Engineer: The target is a carrier domain-containing protein from Teredinibacter: MSEVSVEQRLKELLLKLLEGSVNSDQLAYDTPLINGGLSIDSMVQLRLLNSMEEEFDIEVDDDDVEESVFQNLTTLANYVRSKL

The starting minibinder is: SMSFKERLIRQFREAFIYIREELESIGNVPEEIREKIRDYMLEDLREMYRRFLEEFSEDDEDDEEKYRIFHNDLFELLLRNRRILRELRRLRQ

A model of the two together, with the target as the first chain:
């Protein structure tokens, strides 16, 4: 069985939260999530934060959550890796 | 089709529901304390919603820059509330 990267796991969480409004081929790891890109709403962003805590068994410190963390799936994955 | 303004209205509605549900889910909280926290969080959100309605006029309903500003403001509010809810959960018996 192949291992699934942190980026791919985050992508699957986000696609589920978007409930079909975005196709997998529209979401690359470097696709901007908020500014100038998918423009995900604040509730999706909050749910993604909560879902990644559960998925990766990590605790996100709200003081760490800067705009740059949610720039794209790669930056978000880098944050997740830093908390593992 | 849904404009940026309409998307924010939906987001504010969902935030109001979320705050109530999350606060009600915390056990072992005296009702007086729960009411004060609820009033605080909901008043904060209501004030942001009023400002949004004033600043995001119907002429501007697809203004992406205003969408980004209010998106960020709402997310920051939700993070602040998340911190309060986590502290309350930590303190319960």
């Amino acid at each position: 069985m192949s291992e699934v990267s942190v980026e791919q796991r985050l992508k699957e969480l986000l696609l589920k939260l978007l409930e079909g409004s975005v196709n997998s081929d529209q979401l690359a790891y470097d696709t901007p999530l908020i500014n100038g890109g998918l423009s995900i709403d604040s509730m999706v962003q909050l749910r993604l934060l909560n879902s990644m805590e559960e998925e990766f068994d990590i605790e996100v410190d709200d003081d760490d959550v800067e705009e740059s963390v949610f720039q794209n799936l790669t930056t978000l994955a880098n944050y997740v890796r830093s908390k593992l | 089709s849904m404009s940026f303004k309409e998307r924010l209205i939906r987001q504010f509605r969902e935030a109001f529901i979320y705050i109530r549900e999350e606060l009600e889910s915390i056990g072992n909280v005296p009702e007086e304390i729960r009411e004060k926290i609820r009033d605080y969080m909901l008043e904060d959100l209501r004030e942001m919603y009023r400002r949004f309605l004033e600043e995001f006029s119907e002429d501007d309903e697809d203004d992406e820059e205003k969408y980004r500003i209010f998106h960020n403001d709402l997310f920051e509010l939700l993070l602040r509330n998340r911190r309060i809810l986590r502290e309350l959960r930590r303190l319960r018996q």

How does it sit?

Analyst: The binder's helix 3 lays His71, Leu74, Phe75 and Leu78 against the target's helix around Ser42 and Leu46, while its Arg82, Arg83 and Arg86 meet an acidic patch. Helix 1 adds contacts around the target's Ser39 to Leu46. All structures and binding effects here are computed, with no experimental test. Each step is compared with the best design so far, the reference.

Engineer: The first step is Gln11 to Leu, Ala15 to Gln and Arg82 to Glu. Gln11 hydrogen-bonds to target Ser42, Ala15 grazes target Met43, and Arg82 salt-bridges target Glu53 and Asp62. Would this help or hurt?

Analyst: Hurt, badly, in the prediction. No reliable pose emerges. Glutamate facing two acids probably repels them, though the replacements cannot be separated.

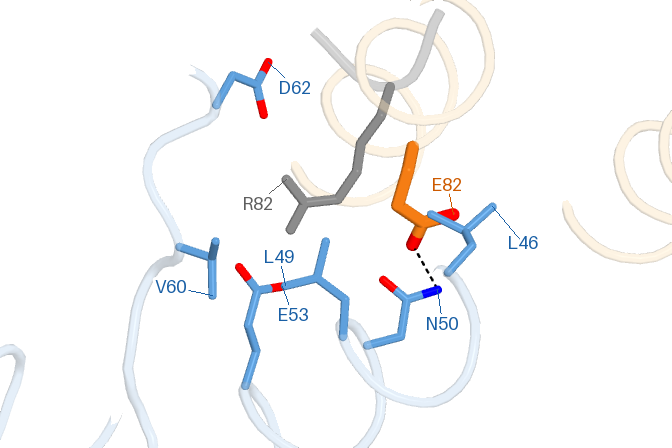
Arg82 to Glu near target Glu53 and Asp62, with the old side chain gray, the new one orange and target residues blue. Throughout, dashed lines are the polar contacts of just the one model drawn; the description keeps to bonds found in a majority of the models.

Engineer: Take Arg7 to Trp, Gln11 to Leu and Arg86 to Trp. These hydrogen-bond to the target's backbone at Ser39, Ser42 and Val60 respectively, and Arg86 pairs with target Glu53. Would the grip tighten or loosen?

Analyst: It is predicted to loosen greatly. Trp7 and Leu11 touch target Asp41 and Trp86 rests on target Glu59, but that seems a poor exchange for the polar bonds.

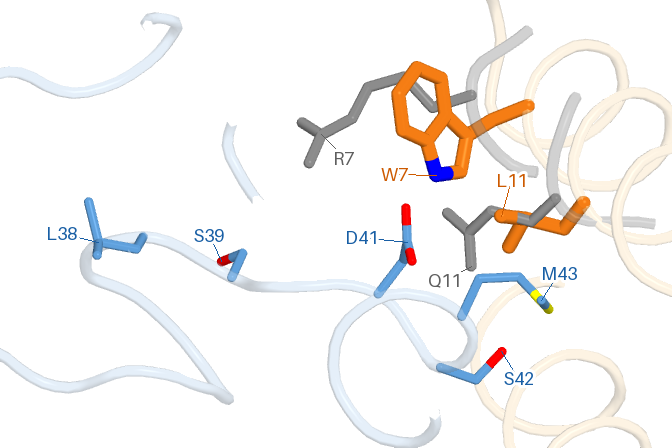
Gln11 to Leu and Arg7 to Trp near target Ser39, Asp41 and Ser42.

Engineer: Do Gln11 to Lys, His71 to Gln and Leu74 to Met leave affinity intact? All three contact target Ser42, and His71 also reaches target Ile34, Asp41 and Gln45.

Analyst: No, predicted affinity drops sharply. Lys11 gains a salt bridge to Asp41 but loses the Ser42 bond, Gln71 loses Ile34 and Gln45, and Met74 only brushes Ser42. The fit around that serine probably suffers.

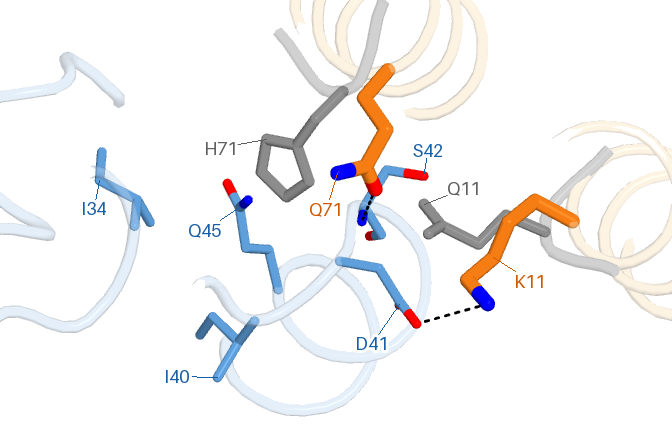
His71 to Gln and Gln11 to Lys near target Asp41, Ser42 and Gln45.

Engineer: Classify Tyr67 to Glu, Asn72 to Ser and Leu78 to Ala. Tyr67 skims the target's Ser39 to Asp41 loop, Asn72 grazes target Glu67, and Leu78 sits against target Ser42, Met43 and Leu46.

Analyst: Strongly affinity-reducing, as modelled. Glu67 and Ser72 on the binder make no lasting contact, and Ala78 hardly reaches Met43 or Leu46. Lost hydrophobic packing may contribute.

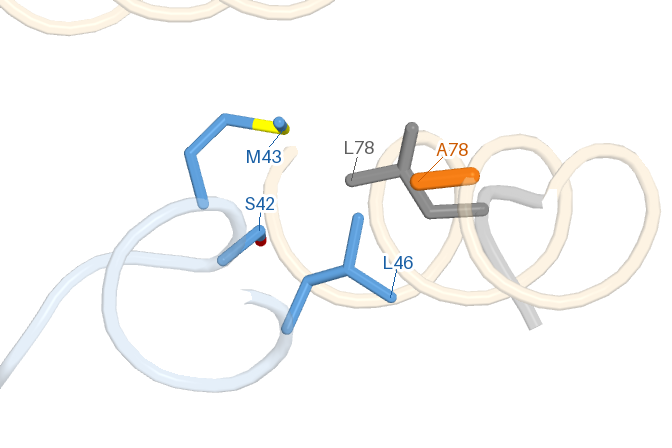
Leu78 to Ala beside target Ser42, Met43 and Leu46.

Engineer: Is Arg82 to Ile alone a gain, a loss or neutral? Besides its salt bridges, the arginine lies on target Leu49 and hydrogen-bonds to target Asn50.

Analyst: A large predicted loss. Isoleucine merely brushes target Leu46. This position apparently needs the reach and charge to engage the acids.

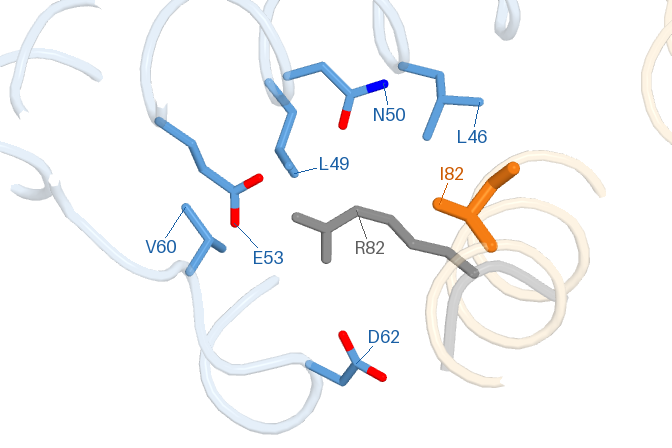
Arg82 to Ile near target Asn50, Glu53 and Asp62.

Engineer: Should I order Tyr67 to Glu, Arg82 to Leu and Arg86 to Met? The tyrosine borders target Asp41, and both arginines pair with target Glu53.

Analyst: Expect much worse binding. The model finds no convincing pose, plausibly because the acidic patch loses positive partners, though Glu67 may share the blame.

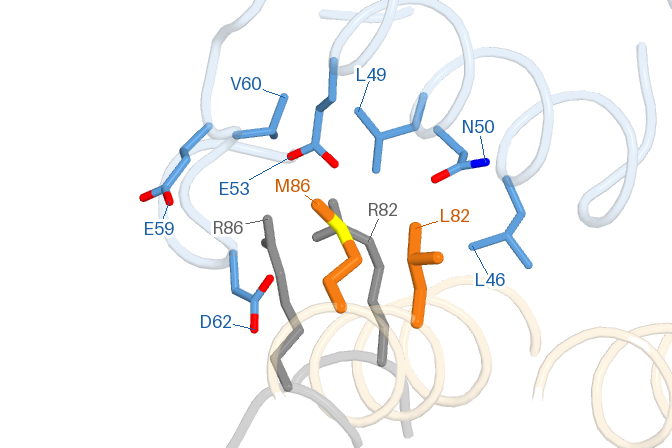
Arg82 to Leu and Arg86 to Met near target Glu53 and Asp62.

Engineer: Would Leu79 to Lys help or hurt? This helix 3 leucine rests on target Val65.

Analyst: Help, by the prediction, and it becomes the reference. Lys79 lies along target Leu49 and Asp62 and hydrogen-bonds to the target's backbone at Asp62 and Val65. Binder Phe75 also picks up target Leu49 and Phe70. Lysine likely suits this border because its chain can pack while its amine reaches backbone oxygens.

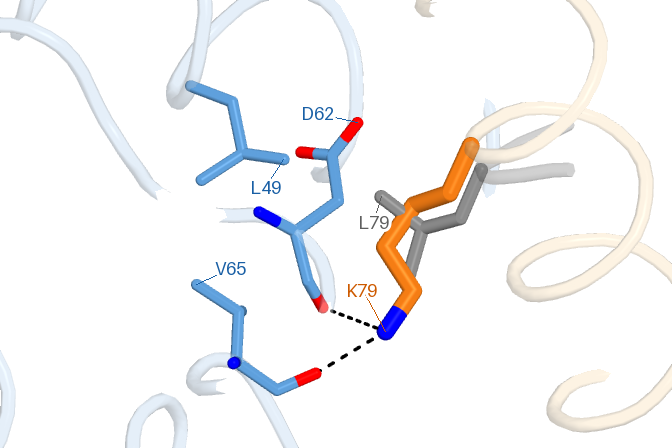
Leu79 to Lys beside target Leu49, Asp62 and Val65.

Engineer: With Lys79 kept, would His71 to Gly, Leu74 to Thr and Phe75 to Gln tighten or loosen the grip? The first two meet target Ser42, and Phe75 covers target Gln45, Leu46, Leu49 and Phe70.

Analyst: Loosen it severely, the model suggests, leaving no dependable pose. Smaller or more polar side chains probably strip away the central packing.

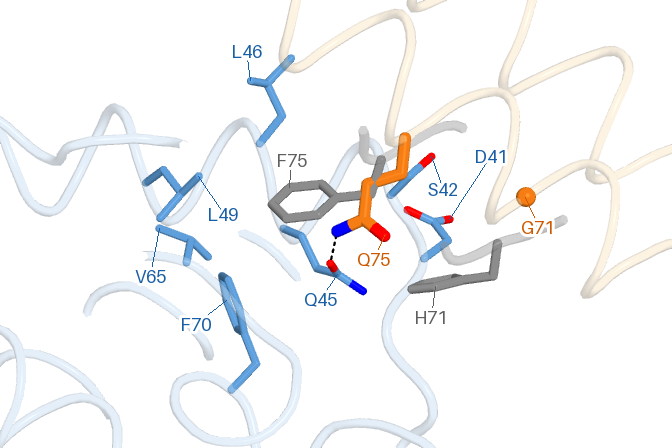
Phe75 to Gln and His71 to Gly near target Ser42, Leu46 and Phe70.

Engineer: Does affinity stay intact with His71 to Asn, Lys79 to Leu and Arg86 to Lys? His71 bonds to the target's backbone at Ile40 and Ser42, Lys79 at Asp62 and Val65, and Arg86 now pairs with target Glu53 and Glu59.

Analyst: Yes, predicted affinity is about level, and the reference stays. Asn71 keeps those backbone bonds and Lys86 both salt bridges. Leu79 only packs, but new contacts from binder Arg7 and Tyr67 to target Asp41 may compensate.

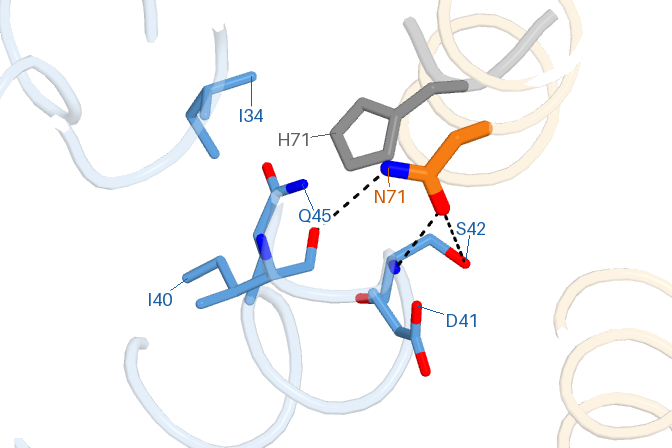
His71 to Asn near target Ile40, Asp41 and Ser42.

Engineer: Classify Glu14 to Asp, Leu78 to Ala and Arg82 to Leu. Glu14 sits near the like charge of target Asp41, Leu78 covers target Met43 and Leu46, and Arg82 holds target Glu53 and Asp62.

Analyst: Heavily affinity-reducing in the prediction. The pose shifts, Asp14 has no steady partner, Ala78 makes only glancing contact, and Leu82 keeps just Leu46. Any relief of repulsion seems outweighed by lost packing and salt bridges.

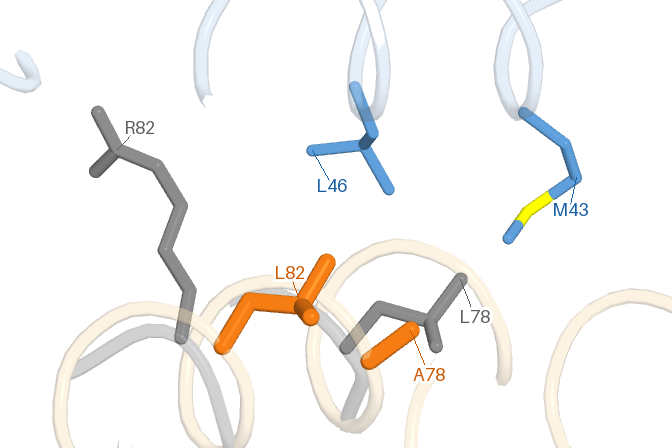
Arg82 to Leu and Leu78 to Ala near target Met43 and Leu46, with the reference overlaid on the variant's pose.

Engineer: How would you label Glu24 to Ala, at a helix 1 position with no stable target contact?

Analyst: Neutral for predicted binding, so it is not kept. Alanine finds no partner either, which fits a position outside the interface.

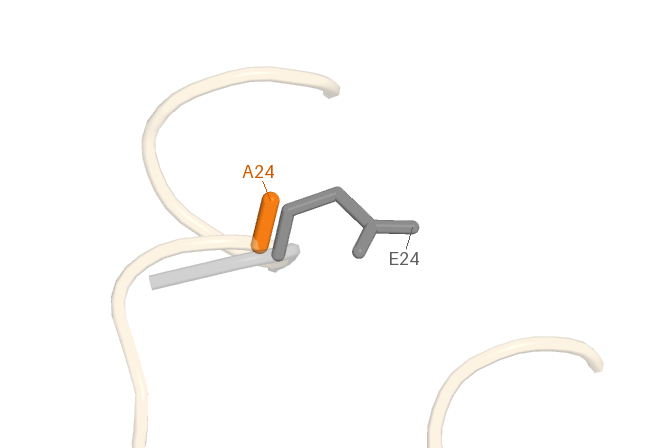
Glu24 to Ala, with no target residue near enough to draw.

Engineer: Would Tyr67 to Leu, Arg82 to His and Arg86 to Phe be a better or worse order? Tyr67 skirts target Asp41, and the arginines engage target Glu53, Glu59 and Asp62.

Analyst: Far worse, as computed. Leu67 loses touch, His82 hydrogen-bonds to target Asn50 and Glu53, and Phe86 leans on Glu59. Neither ring forms a salt bridge, which probably matters.

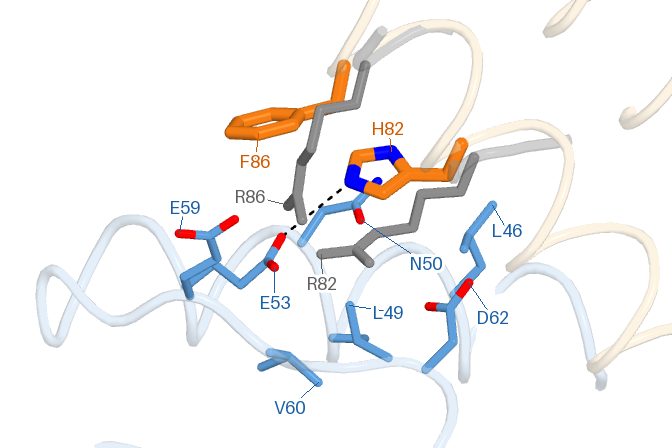
Arg82 to His and Arg86 to Phe near target Glu53, Glu59 and Asp62.

Engineer: Would Tyr67 to Phe alone help or hurt? The tyrosine only lightly touches target Ser39, Ile40 and Asp41.

Analyst: It is predicted to hurt. Phe67 makes no steady contact, and binder His71 swaps bonds to the target's backbone for bonds to the target's Ser42 and Gln45 side chains. The hydroxyl may suit this polar loop, but such faint contacts explain little.

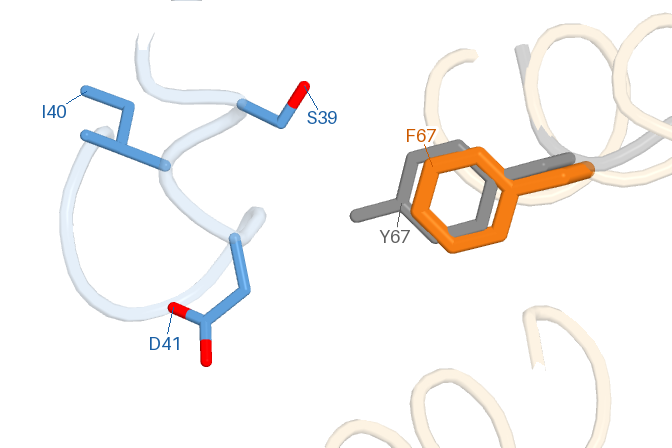
Tyr67 to Phe beside target Ser39, Ile40 and Asp41.

Engineer: Would Arg82 to Tyr tighten or loosen the grip? The arginine touches target Leu46, Asn50, Glu53 and Asp62.

Analyst: Loosen it considerably, in the model. Tyr82 rests on Asn50 and hydrogen-bonds to Glu53, but its salt bridges vanish, as does that of binder Arg83 to target Asp63. A hydrogen bond apparently cannot replace the charge.

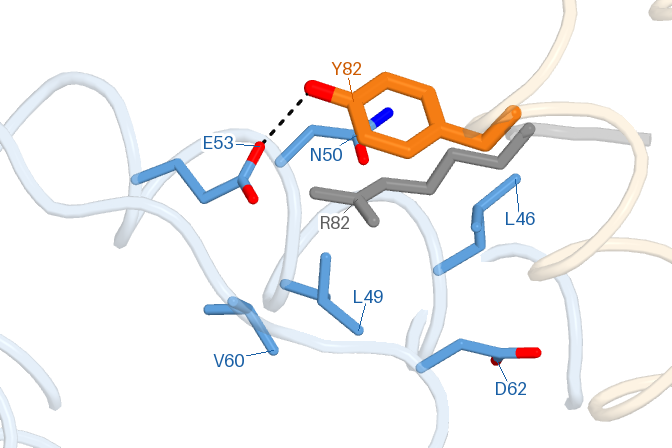
Arg82 to Tyr near target Asn50, Glu53 and Asp62.

Engineer: Does Ala15 to Leu leave affinity intact? This helix 1 alanine just reaches target Met43.

Analyst: No, predicted affinity drops. Leu15 packs against Met43, yet binder His71 loses its bonds to target Ile40 and Ser42. The added bulk may nudge the binder out of place.

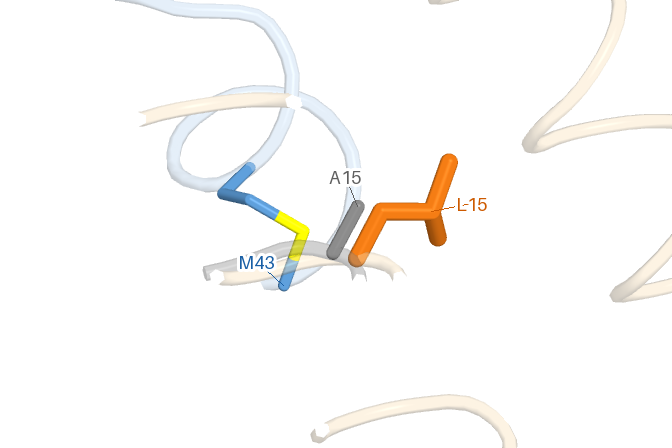
Ala15 to Leu beside target Met43.

Engineer: Classify Gln11 to Met. The glutamine rests on target Asp41 and bonds to both the backbone and side chain of target Ser42.

Analyst: Affinity-reducing by a wide predicted margin. Met11 touches target Asp41, Ser42 and Met43 without hydrogen bonding, and binder Arg7 releases target Ser39. The leucine and lysine variants also lack glutamine's bond to Ser42, suggesting that it is an anchor.

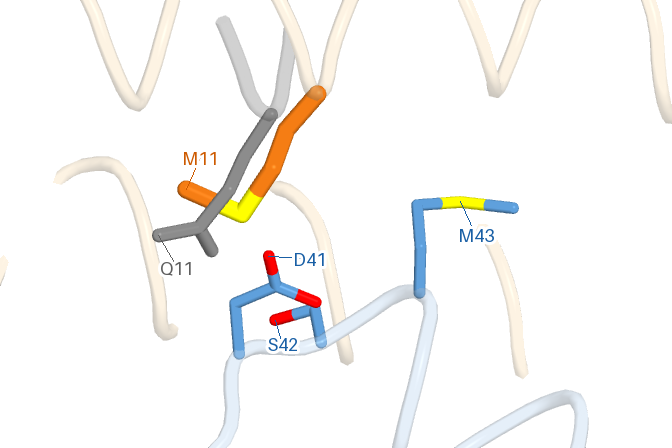
Gln11 to Met near target Asp41, Ser42 and Met43.

Engineer: Is Glu64 to Asp a gain, a loss or neutral? This helix 3 glutamate brushes target Gly36.

Analyst: Neutral in the prediction, and the reference stands. The shorter side chain loses that touch, which presumably contributes little.

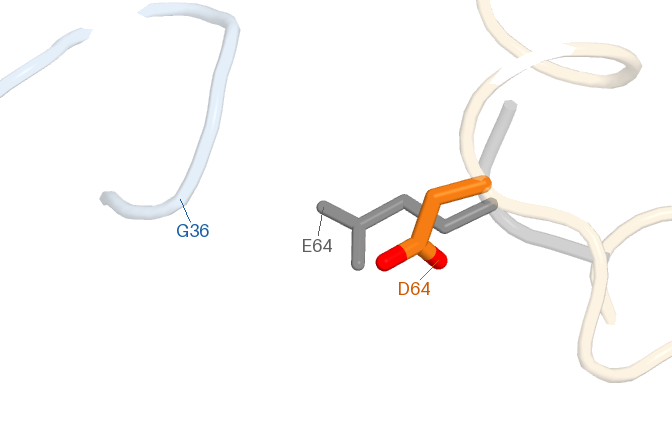
Glu64 to Asp near target Gly36.

Engineer: Should I order Lys36 to Glu, Arg83 to Lys and Arg86 to Lys? Lys36, on helix 2, has no regular target partner. Arg83 pairs with target Asp63, and Arg86 with target Glu53 and Glu59.

Analyst: Predicted binding improves, making this the reference. Glu36 stays out of contact, Lys83 keeps Asp63, and Lys86 keeps Glu53 while exchanging Glu59 for the backbone of target Val60. Binder Arg82 regains target Leu49. Positive charge still faces the acids, but the contacts do not clearly explain the gain or single out a replacement.

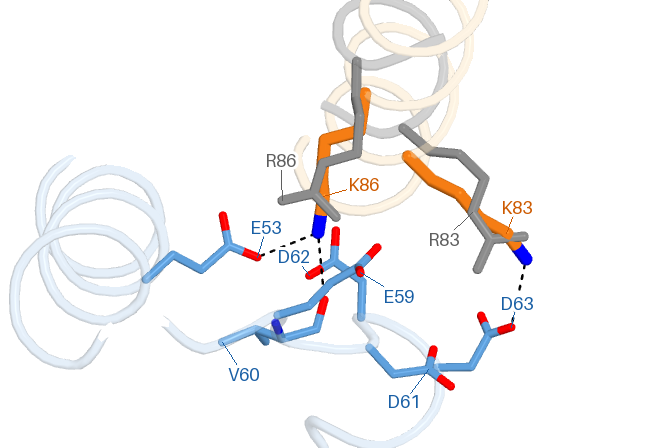
Arg86 to Lys and Arg83 to Lys near target Glu53, Val60 and Asp63.

Engineer: Which design is best overall?

Analyst: That one, with far better predicted binding than the start and a confidently modelled interface. It carries Leu79 to Lys, Lys36 to Glu, Arg83 to Lys and Arg86 to Lys: SMSFKERLIRQFREAFIYIREELESIGNVPEEIREEIRDYMLEDLREMYRRFLEEFSEDDEDDEEKYRIFHNDLFELLKRNRKILKELRRLRQ

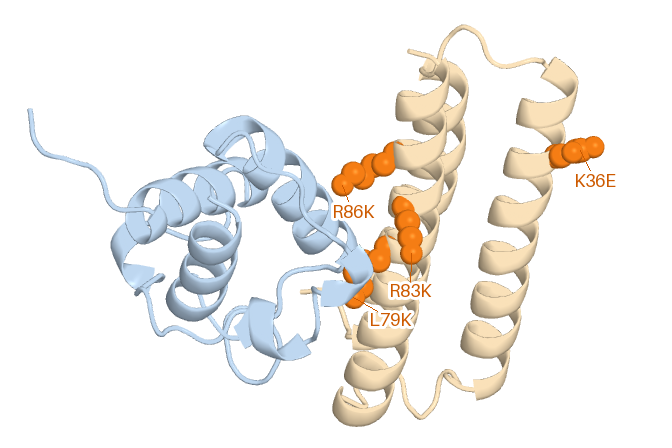
The final complex, target pale blue and binder pale orange, with side chains that differ from the start as orange spheres.

Engineer: What does this target want from a binder?

Analyst: The predictions favor a hydrophobic center flanked by polar anchors. Binder Leu74, Phe75 and Leu78 cover the target's Ser42, Met43, Leu46 and Leu49, though they are varied only in combinations. On one side, they favor Gln11 and a hydrogen-bonding residue at binder position 71, His or possibly Asn, addressing target Ser42. On the other, they favor binder Lys79 reaching the target's backbone, Arg82 spanning target Glu53 and Asp62, and positive side chains at binder positions 83 and 86, with lysines in the best design.

They argue against uncharged or acidic replacements for the binder's Arg82, hydrophobic ones for Gln11, added bulk at Ala15 and removal of the Tyr67 hydroxyl. Here, extra packing does not appear to repay a lost polar anchor.